# Reading the surface of CheY with a helical minibinder

On the surface of CheY, the bacterial chemotaxis response regulator, a helix presents a mix of hydrophobic and acidic side chains beside a cluster of loops. A 71-residue minibinder covers this patch with two helices of its own. The first lies mostly along the target helix, while the second also reaches the loops.

Target sequence: MRVLLVDDNEELREFLALCLSEASIEVVESADAVGALQRAEGEKFDAYVIDSVLENGDGLSLVSELRNLKNGRAVPILLMSSISTSLARRMAQTAGCTEFLVKPFGQMQFLEQVKALEKRR

Starting binder: MSPGERDLQRRLAKVTDRFADLNIEKLKKYPKGSKEFNEALQLLGQAITYFEEAGLHKKAEEVIRKVKAQL

Predicted starting complex, target first:
């Protein structure tokens, strides 16, 4: 399983990447939407894991752009968000997210949700 | 929980310790209410949740005490 992980917080991104690696999930990291789109255009991934807030404030715009890519159109997307209102969940669904993960979450919970994305392909 | 999953949680606990220490230092450095202060609070919530899931309750309580000292 090969995952593109997008989060502008270096400390959290390193931690999540280590969680994935220790579970034998190959991870490619990106700190921003531009880098994430470049990687997704050039490579195939089994899932995208995206923080809802990126440095320029728009993880949902990244989700929408990934859905416009040939390689990204059907790839499952897990959105990580500190906001879990019905509006936030609806916006995530409309942008094209497959699953929604509310912060704070446990590391085993995270791994279970990422592994479950493989079954959504 | 399998023995392999316990080993994973132990290895991740070291990373979580470093993560928590860095964000506690940010609470000391940045003004209350700043973007950096508020982000550090959220990340410390993540660290507390990780420690609690791992059964490291003393570590979670230590982080909570340090956060309260900065509020």
């Amino acid at each position: 399983m090969r995952v593109l992980l997008v989060d502008d917080n270096e400390e959290l991104r390193e931690f999540l990447a280590l969680c994935l690696s220790e579970a034998s999930i190959e991870v490619v990291e990106s700190a921003d939407a531009v880098g994430a789109l470049q990687r997704a255009e050039g490579e195939k991934f089994d899932a995208y894991v995206i923080d809802s807030v990126l440095e320029n404030g728009d993880g949902l715009s990244l989700v929408s752009e990934l859905r416009n890519l040939k390689n990204g159109r059907a790839v499952p997307i897990l959105l990580m968000s500190s906001i879990s209102t019905s509006l936030a969940r609806r916006m995530a669904q409309t942008a094209g997210c497959t699953e929604f993960l509310v912060k704070p979450f446990g590391q085993m919970q995270f791994l279970e949700q990422v592994k479950a994305l493989e079954k959504r392909r | 929980m399998s023995p392999g999953e316990r080993d994973l949680q132990r290895r991740l606990a070291k990373v979580t310790d470093r993560f928590a220490d860095l964000n506690i230092e940010k609470l000391k450095k940045y003004p209350k209410g700043s973007k950096e202060f508020n982000e550090a609070l959220q990340l410390l919530g993540q660290a507390i949740t990780y420690f609690e899931e791992a059964g490291l309750h003393k570590k979670a309580e230590e982080v909570i005490r340090k956060v309260k000292a900065q509020l």

Every structure and binding outcome here is a prediction, with no experimental measurement behind it. Each round makes one substitution in the template, meaning the best design so far.

## The hydrophobic center

Round 1 changes Tyr50 to Phe on the binder's second helix. When this substitution is introduced, the predicted complex is tighter. Tyrosine rests against the target's Phe15, Phe105, Gly106 and Gln107, whereas phenylalanine settles against target Leu12 and Phe15. Removing the hydroxyl probably suits the ring to these nonpolar neighbors. Elsewhere, binder Gln42 gains a hydrogen bond to target Ser82, and binder Arg11 loses its salt bridge to target Glu22. Phe50 joins the template.

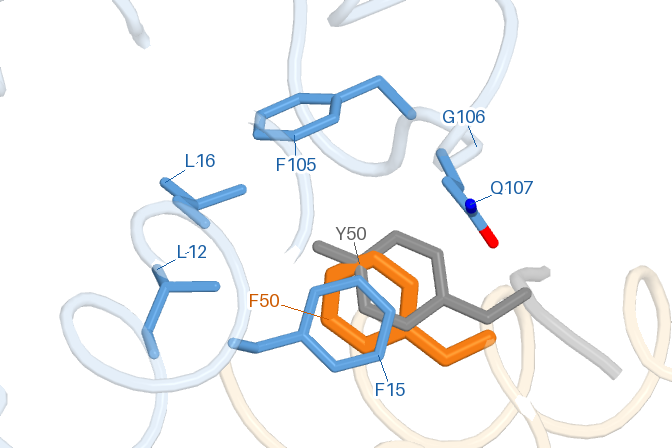
Tyr50 to Phe, with the old side chain in gray, the new one in orange and target residues, including Leu12, Phe15 and Phe105, in blue. Each close-up shows one of several predicted models, with close polar atoms joined by dashes; the discussion ignores those that don't recur across predictions.

As for Leu12 to Thr on its first helix, the binder is predicted to bind about as well as before. Leucine touches the target's Phe15, Leu18 and Cys19, while threonine hydrogen-bonds to target Gln107. Binder Thr16 and Phe19 pick up contact with target Phe15, which may help offset the lost packing. The template keeps leucine.

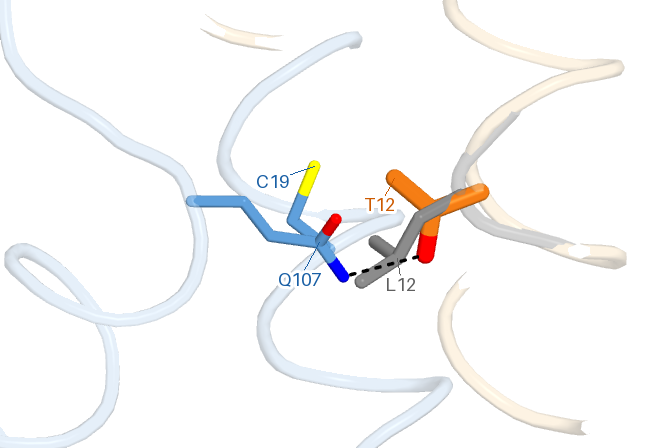
Leu12 to Thr near target Cys19 and Gln107, with the old binder laid onto the new pose.

## Facing the loops

The modelled grip on CheY loosens sharply when the binder's Gln46 is changed to Ser. From the second helix, glutamine lies against target Pro104 and hydrogen-bonds to the backbone of target Phe105. The serine variant yields no reliable bound arrangement to inspect, but such a short side chain plausibly cannot span the gap. Gln46 stays.

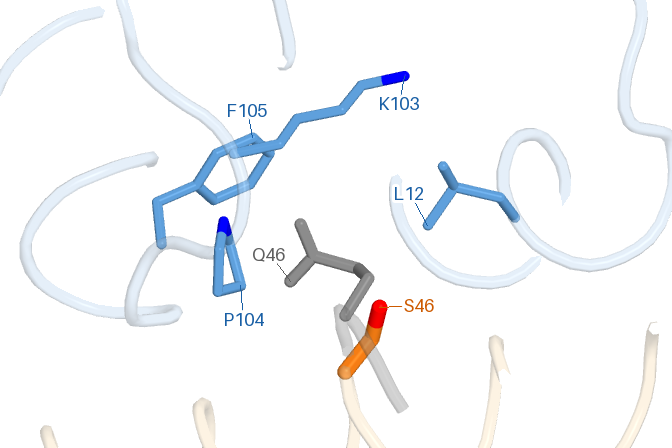
Gln46 to Ser, with target Leu12, Lys103, Pro104 and Phe105.

Following Gln42 to Asn, one turn earlier on that helix, the binder is expected to hold the target less tightly. Glutamine hydrogen-bonds to target Ser82. Asparagine offers the same amide on a chain one carbon shorter and finds no lasting partner, suggesting that reach matters. The binder also shifts, and its Leu12 leaves target Phe15 and Leu18. The template is unchanged.

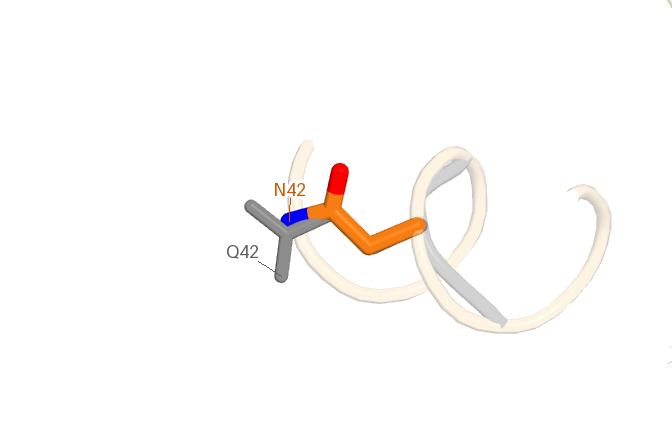
Gln42 to Asn, with the old binder superimposed on the new pose.

## Around the target's Phe15 and Met108

When Gln9 to His is introduced on the binder's first helix, the computed complex is weaker. Glutamine has no consistent contact with CheY, while histidine reaches target Met108. However, binder Leu12 loses target Phe15 and Leu18, and binder Val15 loses target Glu14. A new contact at the edge seems a poor trade for central packing, and Gln9 remains.

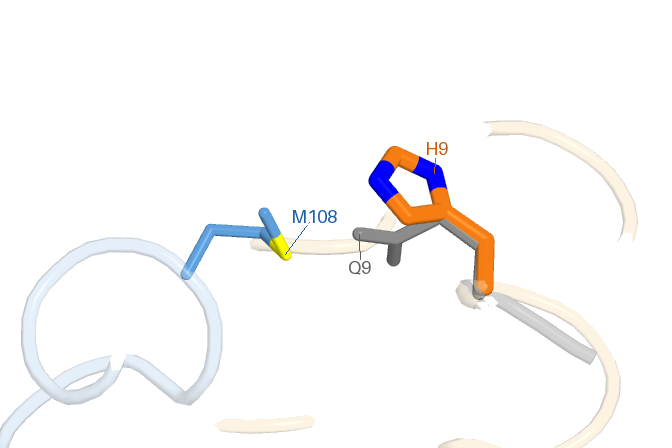
Gln9 to His beside target Met108, with the old binder overlaid on the new pose.

As for Phe50 to Ile, the binder ends up with poorer predicted binding. The aromatic ring spans target Leu12 and Phe15, but the shorter, branched isoleucine reaches only Phe15 and probably fills the space less well. The hydrogen bond from binder Gln42 to target Ser82 disappears too. Phe50 is retained.

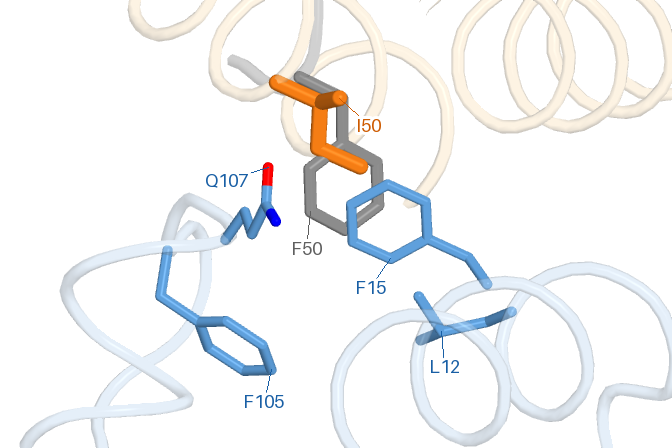
Phe50 to Ile among target Leu12, Phe15, Phe105 and Gln107.

The binder's predicted grip loosens with Leu12 to Phe. The larger side chain keeps target Cys19 but exchanges target Phe15 and Leu18 for Glu22, Gln107 and Leu111, as though the ring cannot fit where leucine sits. Binder Arg18 also loses its salt bridge to target Glu14, and binder Gln42 its bond to target Ser82. The substitution is dropped.

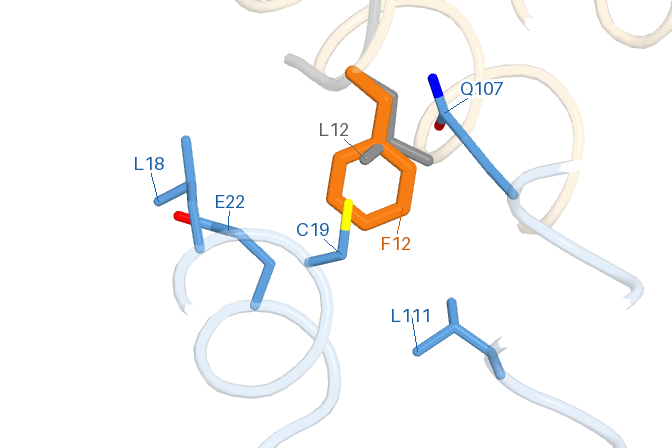
Leu12 to Phe with target Leu18, Cys19, Glu22, Gln107 and Leu111, the old binder laid onto the new pose.

Following Val15 to Arg on its first helix, the binder is expected to attach less tightly. Valine nestles among target Glu11, Glu14 and Phe15. Arginine might seem a natural partner for those glutamates, yet it lies against target Phe15 and Leu18 and forms no salt bridge, while binder Arg18 loses its own to target Glu14. A nearby opposite charge is apparently not enough without the geometry to pair. Val15 stays.

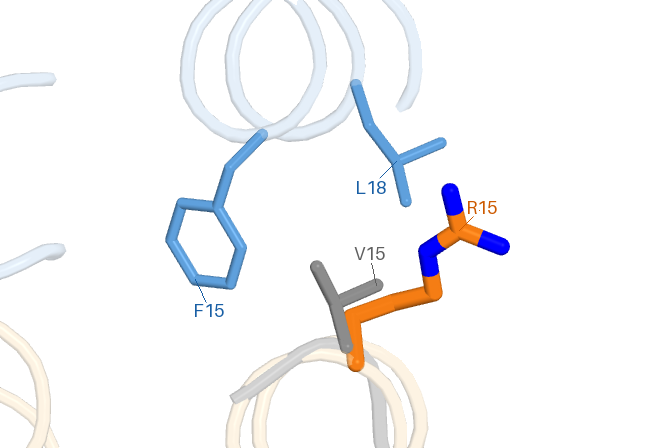
Val15 to Arg beside target Phe15 and Leu18, with the old binder superimposed on the new pose.

When Leu12 to Tyr is introduced into the binder, the predicted complex is much weaker. Leucine's seat on target Phe15, Leu18 and Cys19 is largely nonpolar, so a bulky ring with a hydroxyl may be hard to accommodate. That remains a guess, because the variant cannot be placed on the target with confidence. Leucine remains in the template.

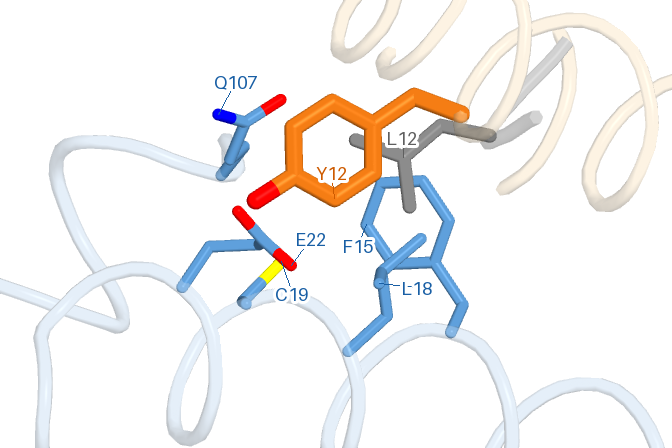
Leu12 to Tyr, with target Phe15, Leu18, Cys19, Glu22 and Gln107.

## The acidic end of the target helix

As for Leu22 to Lys on the first helix, the binder ends up with far better predicted binding. Leucine merely leans on target Glu11, offering nothing to its charge. Lysine preserves that packing and forms salt bridges with both Glu10 and Glu11 of the target. Its hydrocarbon stem and positive tip appear well matched to this acidic spot. Binder Phe19 also gains contact with target Asn9. Lys22 joins Phe50 in the template.

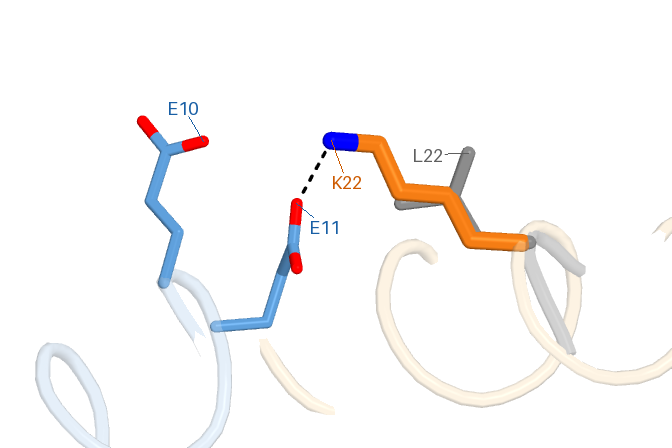
Leu22 to Lys beside target Glu10 and Glu11.

## Along the binder's second helix

The modelled grip of the Phe50 to Leu variant loosens relative to this new template. Leucine keeps target Phe15 and touches target Gly106, but gives up target Leu12. Isoleucine misses the same residue, which suggests that this position needs the ring's shape and reach as well as hydrophobicity. Phe50 stays.

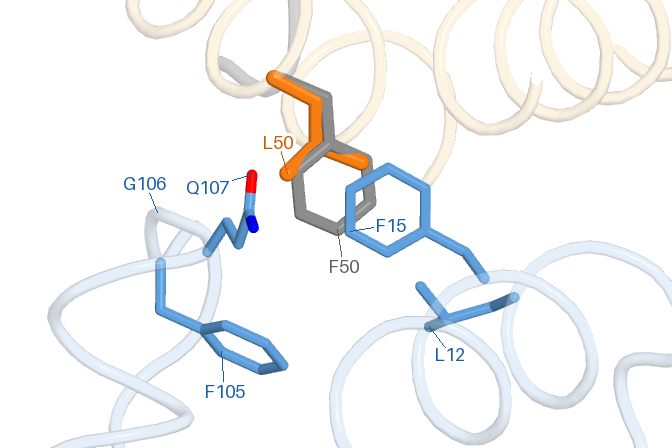
Phe50 to Leu among target Leu12, Phe15, Phe105, Gly106 and Gln107.

Following Phe50 to Tyr, which restores the starting residue, the binder is predicted to bind far less tightly. Tyrosine leaves target Leu12 and Phe15 for Gln107, and binder Leu12 and Val15 lose some of their packing on the target helix. As in round 1, the hydroxyl seems to keep the ring out of its nonpolar seat. The template keeps phenylalanine.

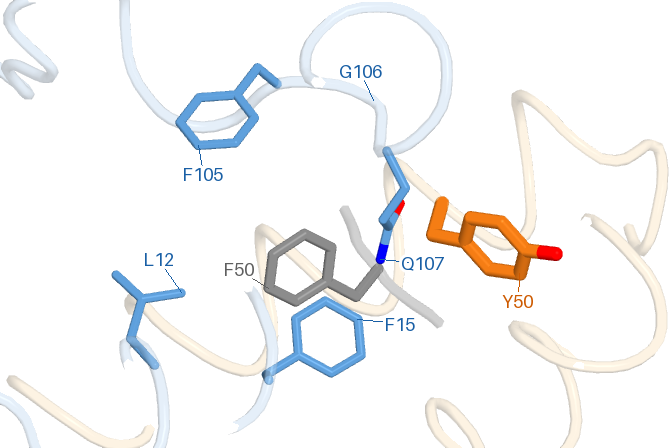
Phe50 to Tyr, with target Leu12, Phe15, Phe105, Gly106 and Gln107.

When Gln42 to Arg is introduced into the binder, the computed complex is much weaker. The hydrogen bond to target Ser82 goes, and arginine makes no stable contact in its place. Both a shorter and a longer side chain thus miss this partner, although the contacts alone do not explain why this loss is so large. Gln42 is kept.

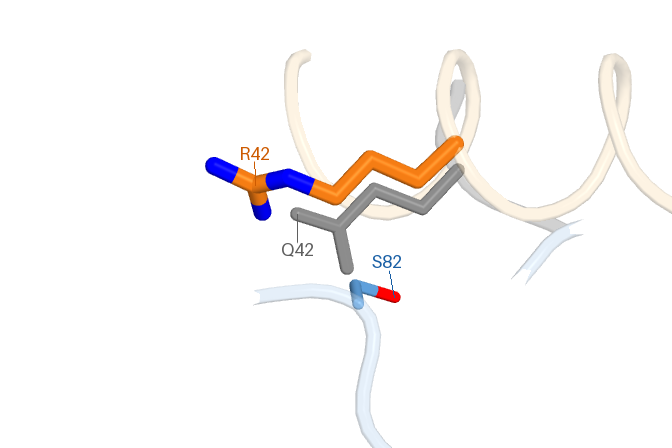
Gln42 to Arg near target Ser82.

As for Glu53 to Arg, the binder's predicted affinity ends up far lower. Glutamate lies against target Gly106 and Gln107 and accepts hydrogen bonds from the backbone of target Gln107 and Met108. These two begin a helix, where exposed backbone NH groups generally welcome a negative charge. Arginine cannot play that role. It keeps target Gly106 and hydrogen-bonds to target Gln109, but the backbone bonds vanish and the binder shifts. Glu53 remains.

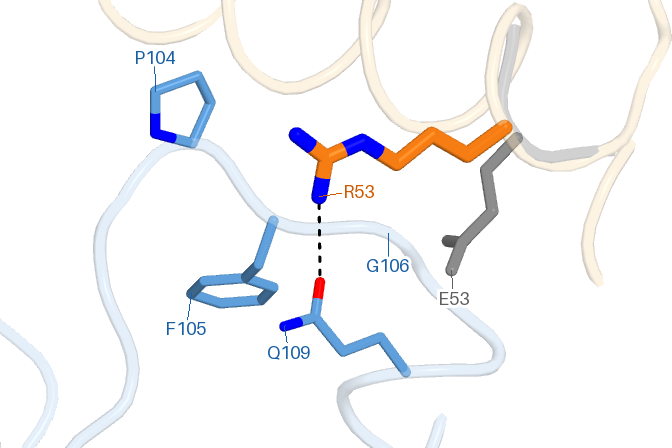
Glu53 to Arg with target Pro104, Phe105, Gly106 and Gln109, the old binder overlaid on the new pose.

The predicted grip of the Leu43 to Phe variant loosens greatly. The binder's leucine only grazes target Asn9, whereas phenylalanine presses on target Asn9, Glu11 and Leu12. The binder moves, its Leu12 coming off target Phe15 and Leu18 and its Val15 off target Glu11. The ring may act as a wedge, gaining local contact at the expense of the overall fit. Leu43 stays.

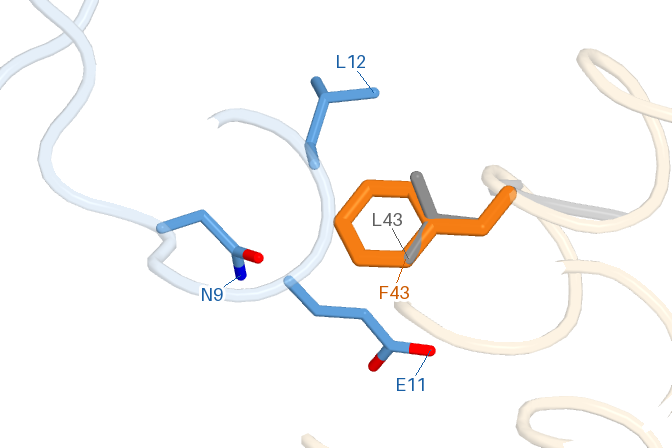
Leu43 to Phe near target Asn9, Glu11 and Leu12, with the old binder laid onto the new pose.

## Beside the target's Asn9

Following Phe19 to Met on its first helix, the binder is expected to bind CheY more tightly. Phenylalanine touches target Asn9, Glu11 and Leu12. Methionine keeps the latter two, and binder Leu43 now rests against target Asn9. The slimmer, more flexible side chain may let its neighbors settle closer to the target. Met19 is carried forward.

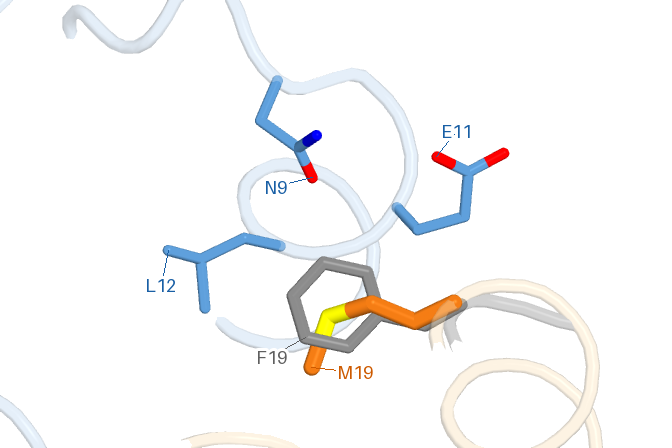
Phe19 to Met beside target Asn9, Glu11 and Leu12.

## What CheY wants from a binder

The best design in the series combines Tyr50 to Phe, Leu22 to Lys and Phe19 to Met. Its interface is modelled with confidence, and its predicted binding is far better than that of the starting design.

Final binder: MSPGERDLQRRLAKVTDRMADKNIEKLKKYPKGSKEFNEALQLLGQAITFFEEAGLHKKAEEVIRKVKAQL

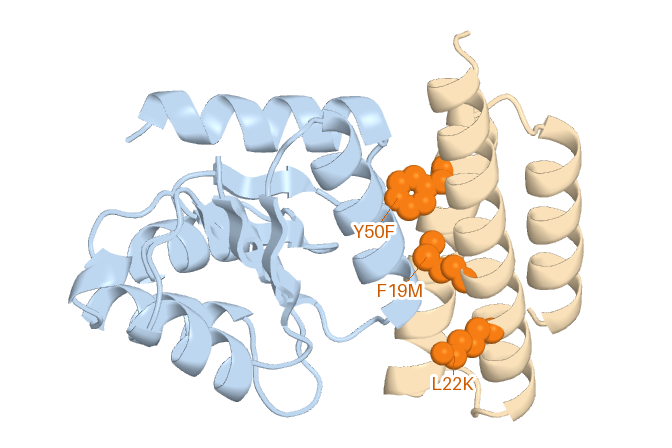
The whole final complex, with the target in pale blue, the binder in pale orange and the side chains that differ from the start as orange spheres.

At the center, the predictions favor nonpolar side chains of well-matched size. Binder position 50 does best with phenylalanine spanning target Leu12 and Phe15, ahead of tyrosine, leucine or isoleucine. Around it, the binder fares better with methionine at 19 and leucine at 43 than with phenylalanine at either, and with valine over arginine at 15. Binder position 12 accepts leucine or threonine, but neither of the aromatic residues tried.

Around that center, the predictions favor polar groups that reach specific partners. Binder Lys22 pairs with target Glu10 and Glu11, binder Gln42 with target Ser82, binder Gln46 with the backbone of target Phe105, and binder Glu53 with the backbone of target Gln107 and Met108. They argue against shortening either glutamine, placing arginine at 42 or 53, or adding bulk and edge contacts that pull the binder's first helix off the target's hydrophobic patch.